The starting design was a 113-residue nanobody set against a DUF4248 domain-containing protein from Bacteroides, possibly a single domain of it. All structures and binding effects described here were predicted by computation, and none was measured.

Target sequence: MEEKFKPKSYSKTELSRKYNPHLCDRSAQRTLMKWIEHNKELSEQLICTGFSKMDRLFTPRQVQLIVSFLGEP

Starting nanobody: QVQLQESGGGLVQAGGSLRLSCAASGNTSSIGYMGWYRQAPGKEREFVAAIFPNGGTSYADSVKGRFTISRDNAKNTVYLQMNSLKPEDTAVYYCASPGLRYWGQGTQVTVSS

Here is the predicted structure of the unmutated complex.
């Protein structure tokens, strides 16, 4: 049964695993952050929500924003 | 359900070029991003390139400047143009889509020196 994605709060690790479940955690996190960084408008909008690279969680708003640019995991 | 089929792999000499294709079929309206991944024998699978719904792209550092991902929306097909190939690029290349739930069977790329 395929689990439906919900735009709730996720840790970086959790969201990274949903986007790249076949990569190890380190590689999955690095890849997600690379995708965000390479999408300049997404990066700028995330900063406007108060996001910092030091944060370990994405808020529901931040998750919705990421999904709007990258697509659902 | 989405099905992905890779093609275009083969044997090429270093410095050469190949173009990989990934055709998507089935319920493609749910596909958000498309990506290429690769795995060499005895190594972990690694990210190569992705193209996102807005047309944005992302590349692994090891292929940036040499590989180009593109999409033909009318054909539901994603391409990976690989130039200046190196022996280190030898791997099975897979295309994948949301959460890697949809994978192709893989296409072998072998770069000889």
């Amino acid at each position: 049964m395929e689990e439906k994605f919900k735009p709730k709060s996720y840790s970086k690790t959790e969201l990274s695993r949903k986007y790249n479940p076949h990569l190890c955690d380190r590689s999955a996190q690095r890849t997600l952050m690379k995708w965000i960084e390479h999408n300049k408008e997404l990066s700028e909008q995330l900063i406007c929500t108060g996001f910092s690279k030091m944060d370990r969680l994405f808020t529901p708003r931040q998750v919705q924003l990421i999904v709007s640019f990258l697509g659902e995991p | 359900q989405v099905q992905l089929q890779e093609s275009g792999g083969g044997l090429v000499q270093a410095g050469g070029s190949l173009r990989l294709s990934c055709a998507a079929s089935g319920n493609t309206s749910s596909i958000g991003y498309m990506g290429w991944y690769r795995q060499a024998p005895g190594k972990e699978r690694e990210f190569v390139a992705a193209i996102f719904p807005n047309g944005g792209t992302s590349y692994a550092d090891s292929v940036k400047g040499r590989f180009t991902i593109s999409r033909d929306n009318a054909k539901n097909t994603v391409y990976l143009q690989m130039n200046s190939l190196k022996p280190e690029d030898t791997a099975v290349y897979y295309c994948a889509s949301p959460g890697l739930r949809y994978w192709g069977q893989g296409t072998q790329v072998t770069v000889s020196s």

Residues are numbered sequentially along each chain, without an antibody numbering scheme. The nanobody's Tyr33 (CDR1), Phe47 (framework), and Ala50, Phe52 and Ser58 (CDR2) gathered around the target's helical Trp35. Ser58 also hydrogen-bonded to target His38, and framework Asp61 formed a salt bridge with target Lys34. Framework Tyr37 and Trp103, with CDR3 Leu100, met the target loop running from Asn20 to Leu23. Each design was built on the best one so far, called the parent sequence, and compared with it.

Under Ala50Ser and Pro53Leu, both in CDR2, predicted affinity for the target fell sharply. In the parent, Ala50 had rested against target Trp35 and Pro53 against target Leu70, but the new design could not be placed on the target with confidence. Serine brings a hydroxyl next to an aromatic ring, and leucine removes proline's restraint on the loop. Either could have been responsible, and neither was kept.

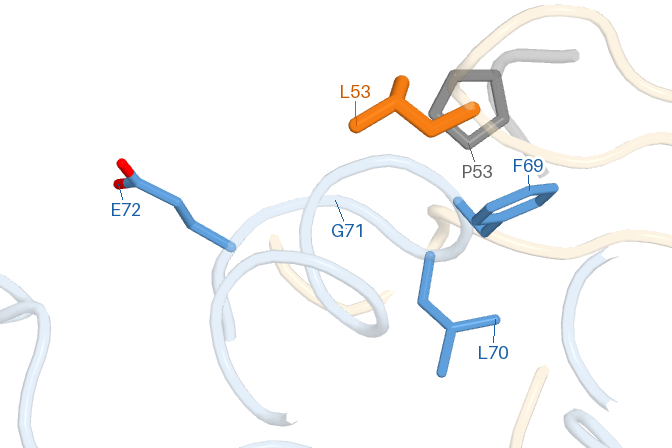
Pro53Leu beside target Phe69, Leu70, Gly71 and Glu72, with the old side chain in gray, the new one in orange and target residues in blue. The close-ups each come from a single predicted structure, whose polar contacts are dashed; the discussion ignores those that don't recur across predictions.

For modelled binding to the target, Phe52Leu in CDR2 was very harmful. The phenylalanine had spanned target Trp35 and Leu70, and with leucine no reliable binding arrangement emerged. Since leucine is also hydrophobic, this spot probably needed the reach and flat face of a ring.

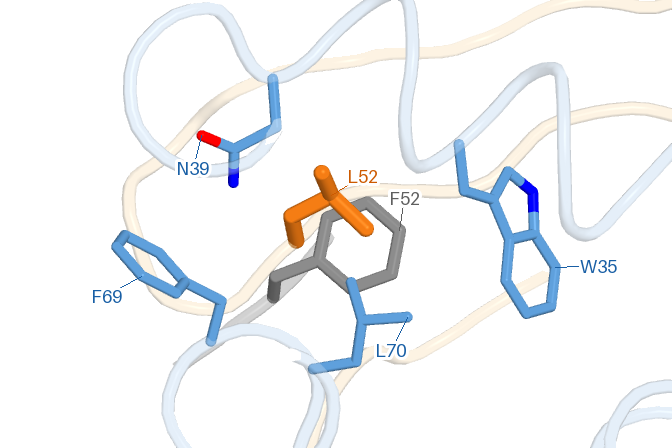
Phe52Leu with target Trp35, Asn39, Phe69 and Leu70.

With Tyr59Trp in place in CDR2, the binder was predicted to outperform the parent sequence. Tyrosine had only grazed target Lys34 and His38. Tryptophan packed against His38 and hydrogen-bonded to it through its own backbone. The larger indole probably offered the histidine more surface and helped settle the main chain beside it. This design became the parent.

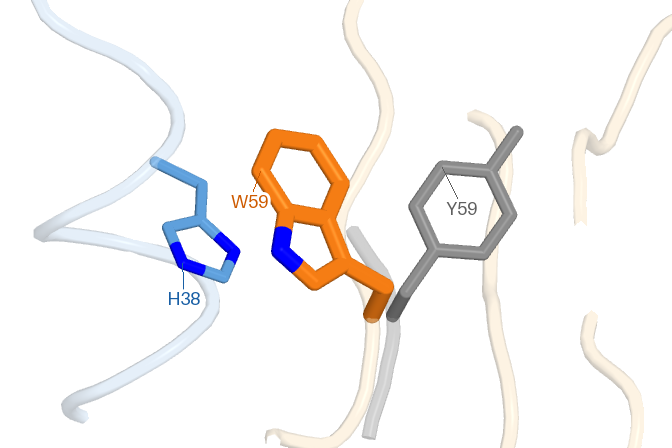
Tyr59Trp next to target His38.

Due to Ser58Asp in CDR2, the computed interaction was severely undermined. Serine had nestled against target Trp35 and His38, with a hydrogen bond to the latter, whereas the aspartate design had no dependable placement. An acid might seem suited to a site near target Lys34, but a carboxylate is bulkier than a hydroxyl and costly to strip of water, which may have mattered more in such close quarters.

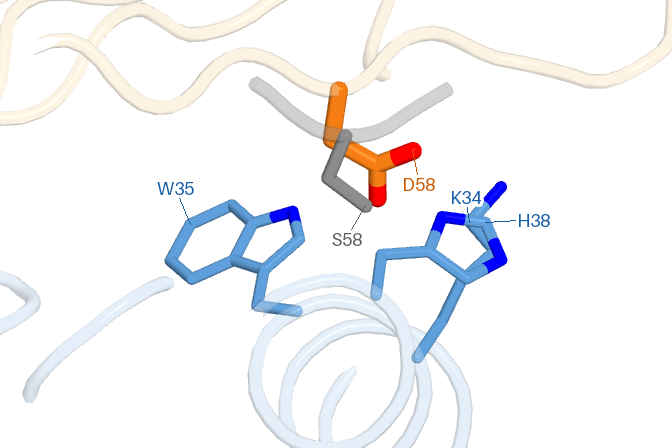
Ser58Asp among target Lys34, Trp35 and His38.

Under Ala50Gly in CDR2 and Pro98Ile in CDR3, predicted affinity went up. Glycine gave up alanine's contact with target Trp35. Isoleucine lay against target Tyr19, Gly71, Glu72 and Pro73, where proline had merely brushed the last two. The binder's Gly99 gained a backbone-to-backbone hydrogen bond with Tyr19, and its Ser58 gained a bond to the backbone of target Lys34, while its Tyr33 lost both packing and a hydrogen bond with Tyr19. CDR3 thus appeared to take over Tyr19 from CDR1. The two mutations could not be credited separately, and both were carried forward.

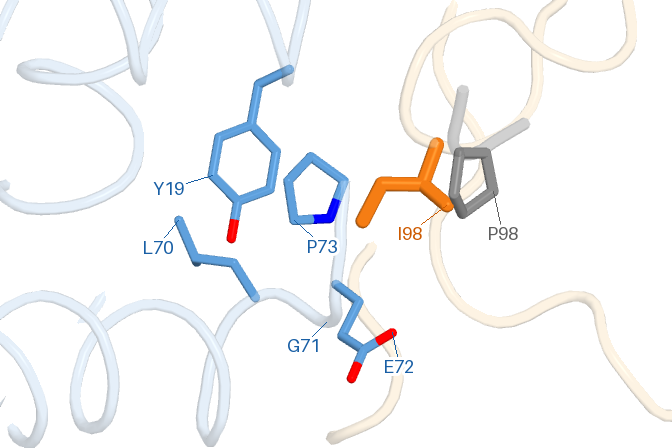
Pro98Ile with target Tyr19 and the stretch from Leu70 to Pro73.

For predicted binding, the pair Tyr33Phe in CDR1 and Phe52Tyr in CDR2 was strongly detrimental. Phe33 still leaned on target Trp35, as the tyrosine had. Tyr52 kept the contact with target Leu70 and added one with Asn39, but exchanged packing on Trp35 for a hydrogen bond to its backbone. The bond between binder Gly99 and target Tyr19 also disappeared. The new polar contact may have been poor compensation for these losses, though either mutation could have caused the drop.

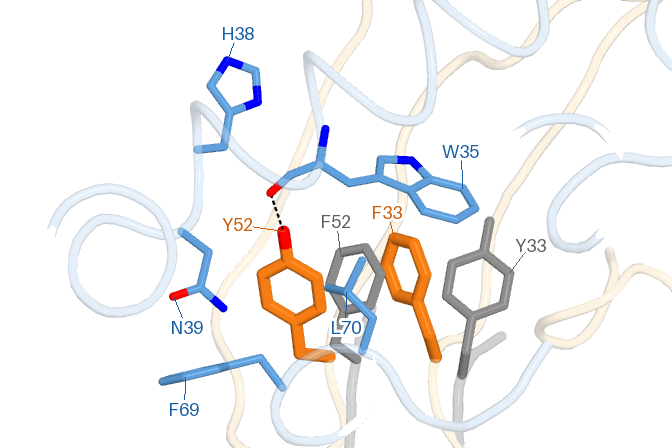
Phe52Tyr and Tyr33Phe with target Trp35, His38, Asn39, Phe69 and Leu70.

With Ser58Asp and Ile98His in place, the binder was expected to fall far short of the parent sequence. No convincing complex formed, so neither Ser58's hydrogen bonds nor Ile98's packing around target Tyr19 had a counterpart to inspect. Asp58 had already been damaging alone, which left the effect of the more polar histidine unknown.

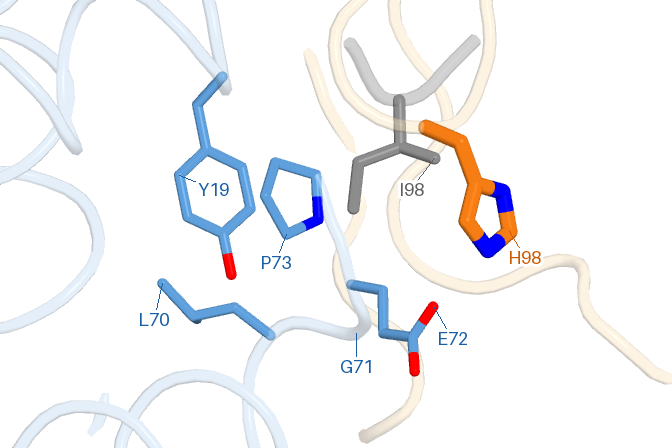
Ile98His near target Tyr19, Leu70, Gly71, Glu72 and Pro73.

Due to Gly32Asp in CDR1 and Leu100Tyr in CDR3, the modelled interaction was reinforced. Position 32 made no lasting contact with the target as either residue. Tyr100 packed on target Pro21 and His22, dropping leucine's contact with Asn20, and the binder's framework Tyr37 and Arg45 also closed onto His22. Aromatic rings pair well with proline and histidine, so tighter packing around this loop is a plausible explanation, although an indirect effect of Asp32 was not excluded. Both mutations entered the parent.

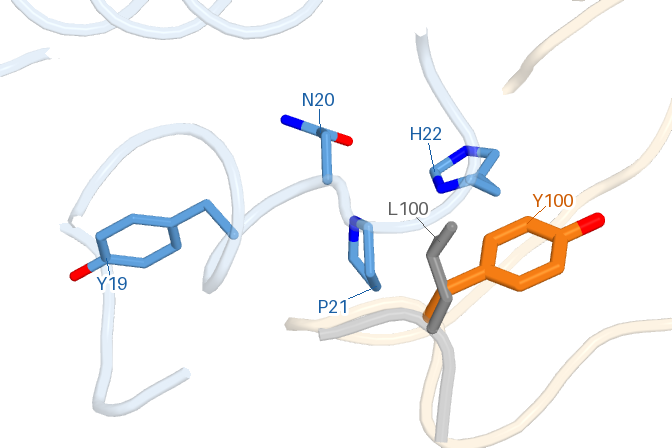
Leu100Tyr against target Tyr19, Asn20, Pro21 and His22.

Under Ser58Asp, now made alone in the updated parent, computed affinity dropped steeply. The serine had been bonding to both target His38 and the backbone of Lys34 while touching Trp35. With aspartate the placement was again uncertain, suggesting that gains elsewhere in the interface had not made this position more tolerant.

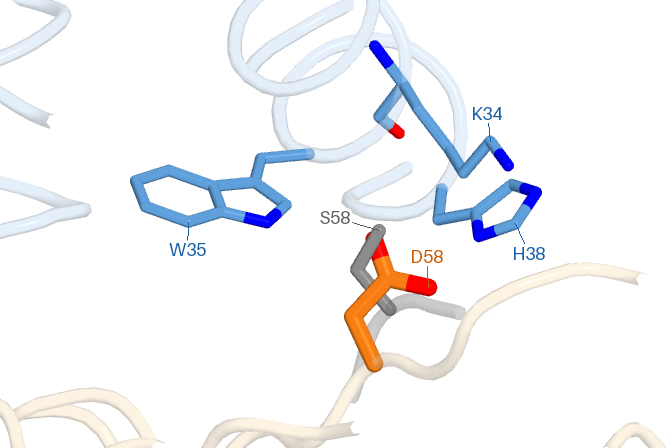
Ser58Asp with target Lys34, Trp35 and His38.

For binding as modelled, Ser58Asp combined with Ile98Leu was highly unfavorable. In this parent, Ile98 packed only on target Tyr19, and leucine would have been a conservative replacement. The design yielded no trustworthy complex, but the loss of Ser58 was enough to account for that, so it revealed little about Leu98.

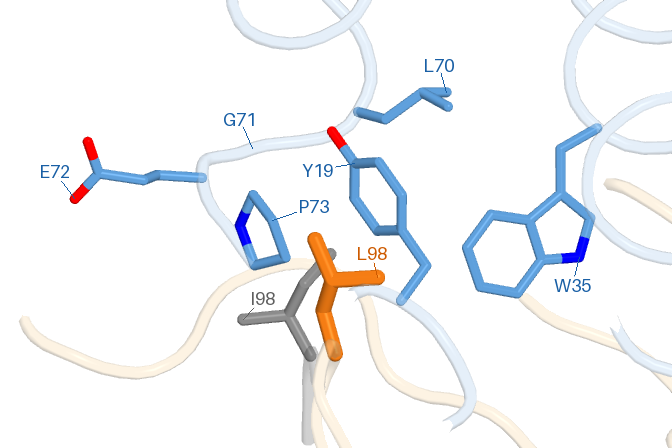
Ile98Leu, overlaid on the earlier design's pose, with target Tyr19, Trp35 and Leu70 to Pro73.

With Pro53Leu and Ser58Leu in place, the binder was predicted to do much worse than the parent sequence. Pro53 had by now only a glancing contact with target Phe69 and Leu70, while Ser58 held its two hydrogen bonds. The new design found no settled position. Leucine's side chain cannot hydrogen-bond and may have crowded target Trp35 and His38, but Leu53 had also appeared in an earlier design that fared poorly, so the cause remained ambiguous.

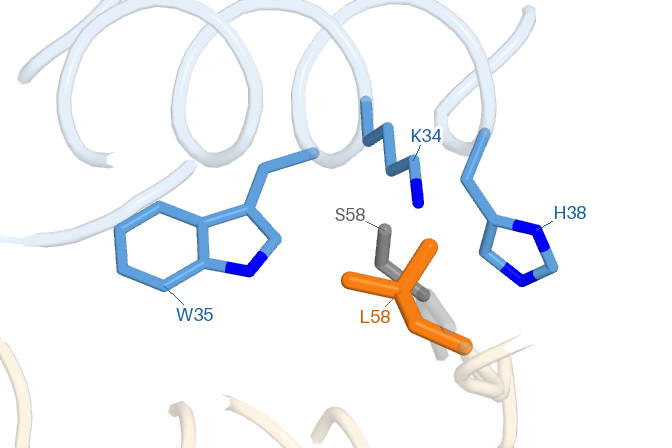
Ser58Leu alongside target Lys34, Trp35 and His38.

Due to Gly50Ala and Trp59Tyr, which restored two starting residues, the predicted interaction was greatly weakened. Ala50 only skimmed target Trp35, and Tyr59 lost tryptophan's packing and backbone bond with His38. Binder Ser58 let go of the target's Lys34 backbone, and binder Tyr37 and Arg45 came off His22, although Pro53 regained target Leu70. Losses in both patches suggested that changes in CDR2 could shift how the whole nanobody sat.

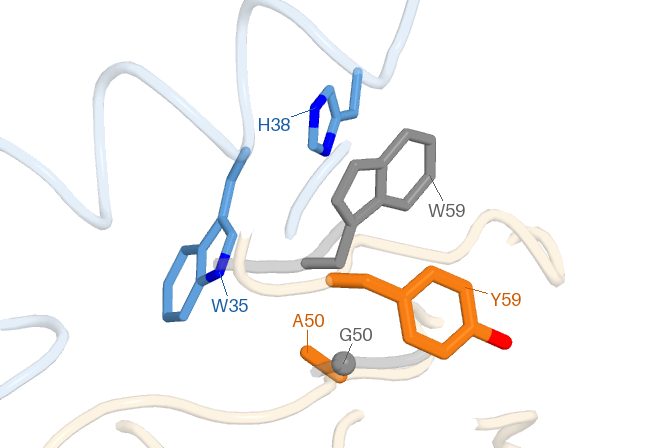
Trp59Tyr and Gly50Ala with target Trp35 and His38.

Under Trp59Tyr and Tyr100Leu, another pair of reversions, expected affinity went down markedly. Trp59 had held target His38 and Tyr100 had covered target Pro21 and His22, and without them no clear binding mode was found. The starting design had bound in the model with both Tyr59 and Leu100, so their effect seemed to depend on the mutations acquired since.

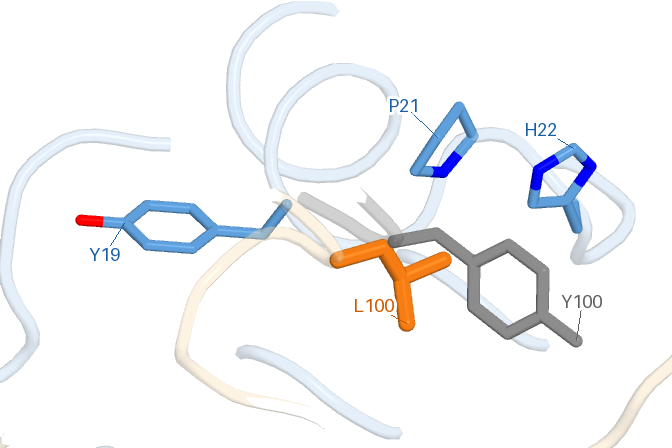
Tyr100Leu beside target Tyr19, Pro21 and His22.

For computed binding, Thr57Asp in CDR2 together with Arg101Asn in CDR3 was a large setback. Position 57 made only faint contact with target His38 before and after. Arg101 had hydrogen-bonded to the backbone of target Pro73, whereas the shorter, neutral asparagine made no stable contact. Binder Tyr100 gained packing and a hydrogen bond with target Asn20, but Tyr37 lost its packing on His22 and Leu23, and Arg45 lost His22. Arginine's reach may have helped anchor CDR3, though the added charge at position 57 could also have contributed.

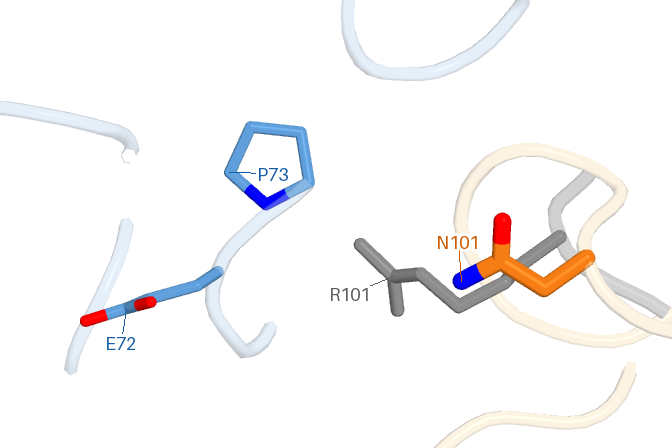
Arg101Asn near target Glu72 and Pro73.

With Trp59Asn in place, the binder underperformed the parent sequence in the prediction. Asparagine made only slight contact with target Lys34 and His38, much as tyrosine had. The packing and backbone bond with His38 were lost, as was binder Ser58's bond to the Lys34 backbone. This single mutation supported the idea that the broad indole was what secured His38.

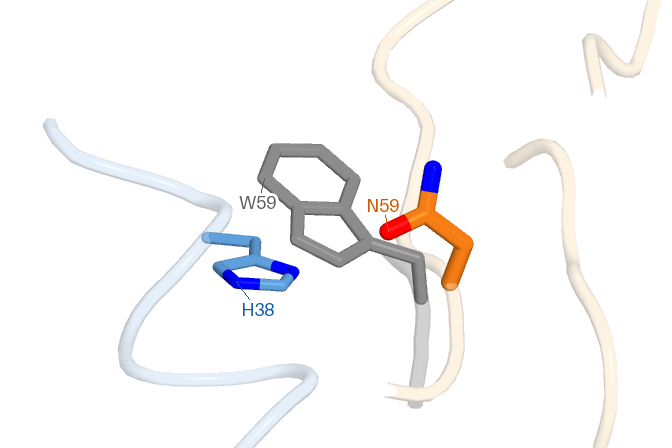
Trp59Asn next to target His38.

Due to Phe52Gly and Gly99Ala, the modelled interaction was badly disrupted. The first removed the ring lying on target Trp35 and Leu70, and the second added a methyl group where the binder's backbone bonded to that of target Tyr19. No credible placement remained. Given the result with Leu52, losing the ring may have been sufficient, so whether position 99 required glycine stayed open.

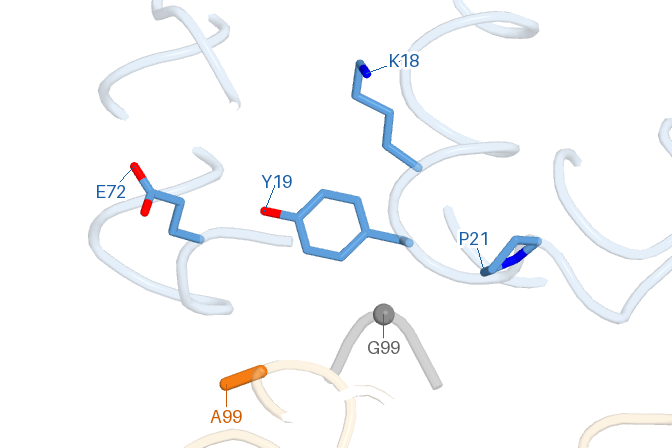
Gly99Ala, overlaid on the earlier design's pose, with target Lys18, Tyr19, Pro21 and Glu72.

The best design overall carried Gly32Asp, Ala50Gly, Tyr59Trp, Pro98Ile and Leu100Tyr. It was predicted to bind far better than the starting nanobody, and its interface was modelled with confidence.

Final nanobody: QVQLQESGGGLVQAGGSLRLSCAASGNTSSIDYMGWYRQAPGKEREFVAGIFPNGGTSWADSVKGRFTISRDNAKNTVYLQMNSLKPEDTAVYYCASIGYRYWGQGTQVTVSS

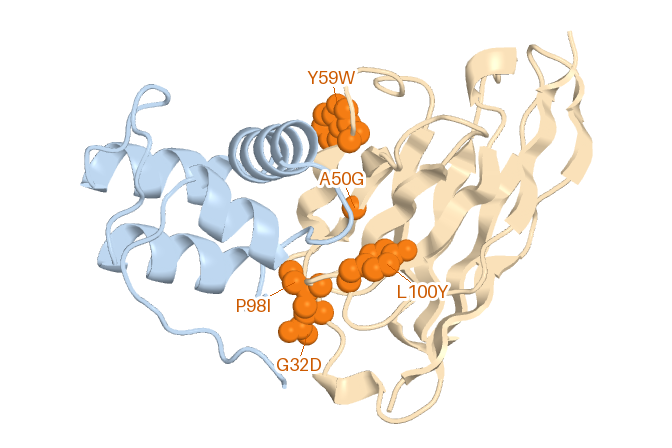
The whole final complex, with the target in pale blue, the binder in pale orange and side chains that differ from the start as orange spheres.

The predictions favored a binder that held two patches of this target. On the helix bearing Lys34, Trp35 and His38, they favored aromatic binder residues around Trp35 (Tyr33, Phe47 and Phe52), a small hydroxyl at 58 and tryptophan at 59, with Asp61 paired to Lys34. The evidence was clearest for Phe52, Ser58 and Trp59, each of which was tested by a single mutation.

Along the target's Tyr19 to Leu23, the preferred binder had hydrophobic Ile98 on Tyr19, a backbone bond from Gly99, and an aromatic Tyr100 on Pro21 and His22, supported by framework Tyr37 and Arg45. Arg101 reached across to target Pro73. These CDR3 preferences, like those for Gly50 and Asp32, came from paired mutations and were less certain.

The predictions argued most directly against aspartate at 58, leucine at 52 and smaller side chains at 59. Tyrosine or glycine at 52, leucine at 53 or 58, and asparagine at 101 also appeared only in designs predicted to bind much more weakly, though always alongside another mutation.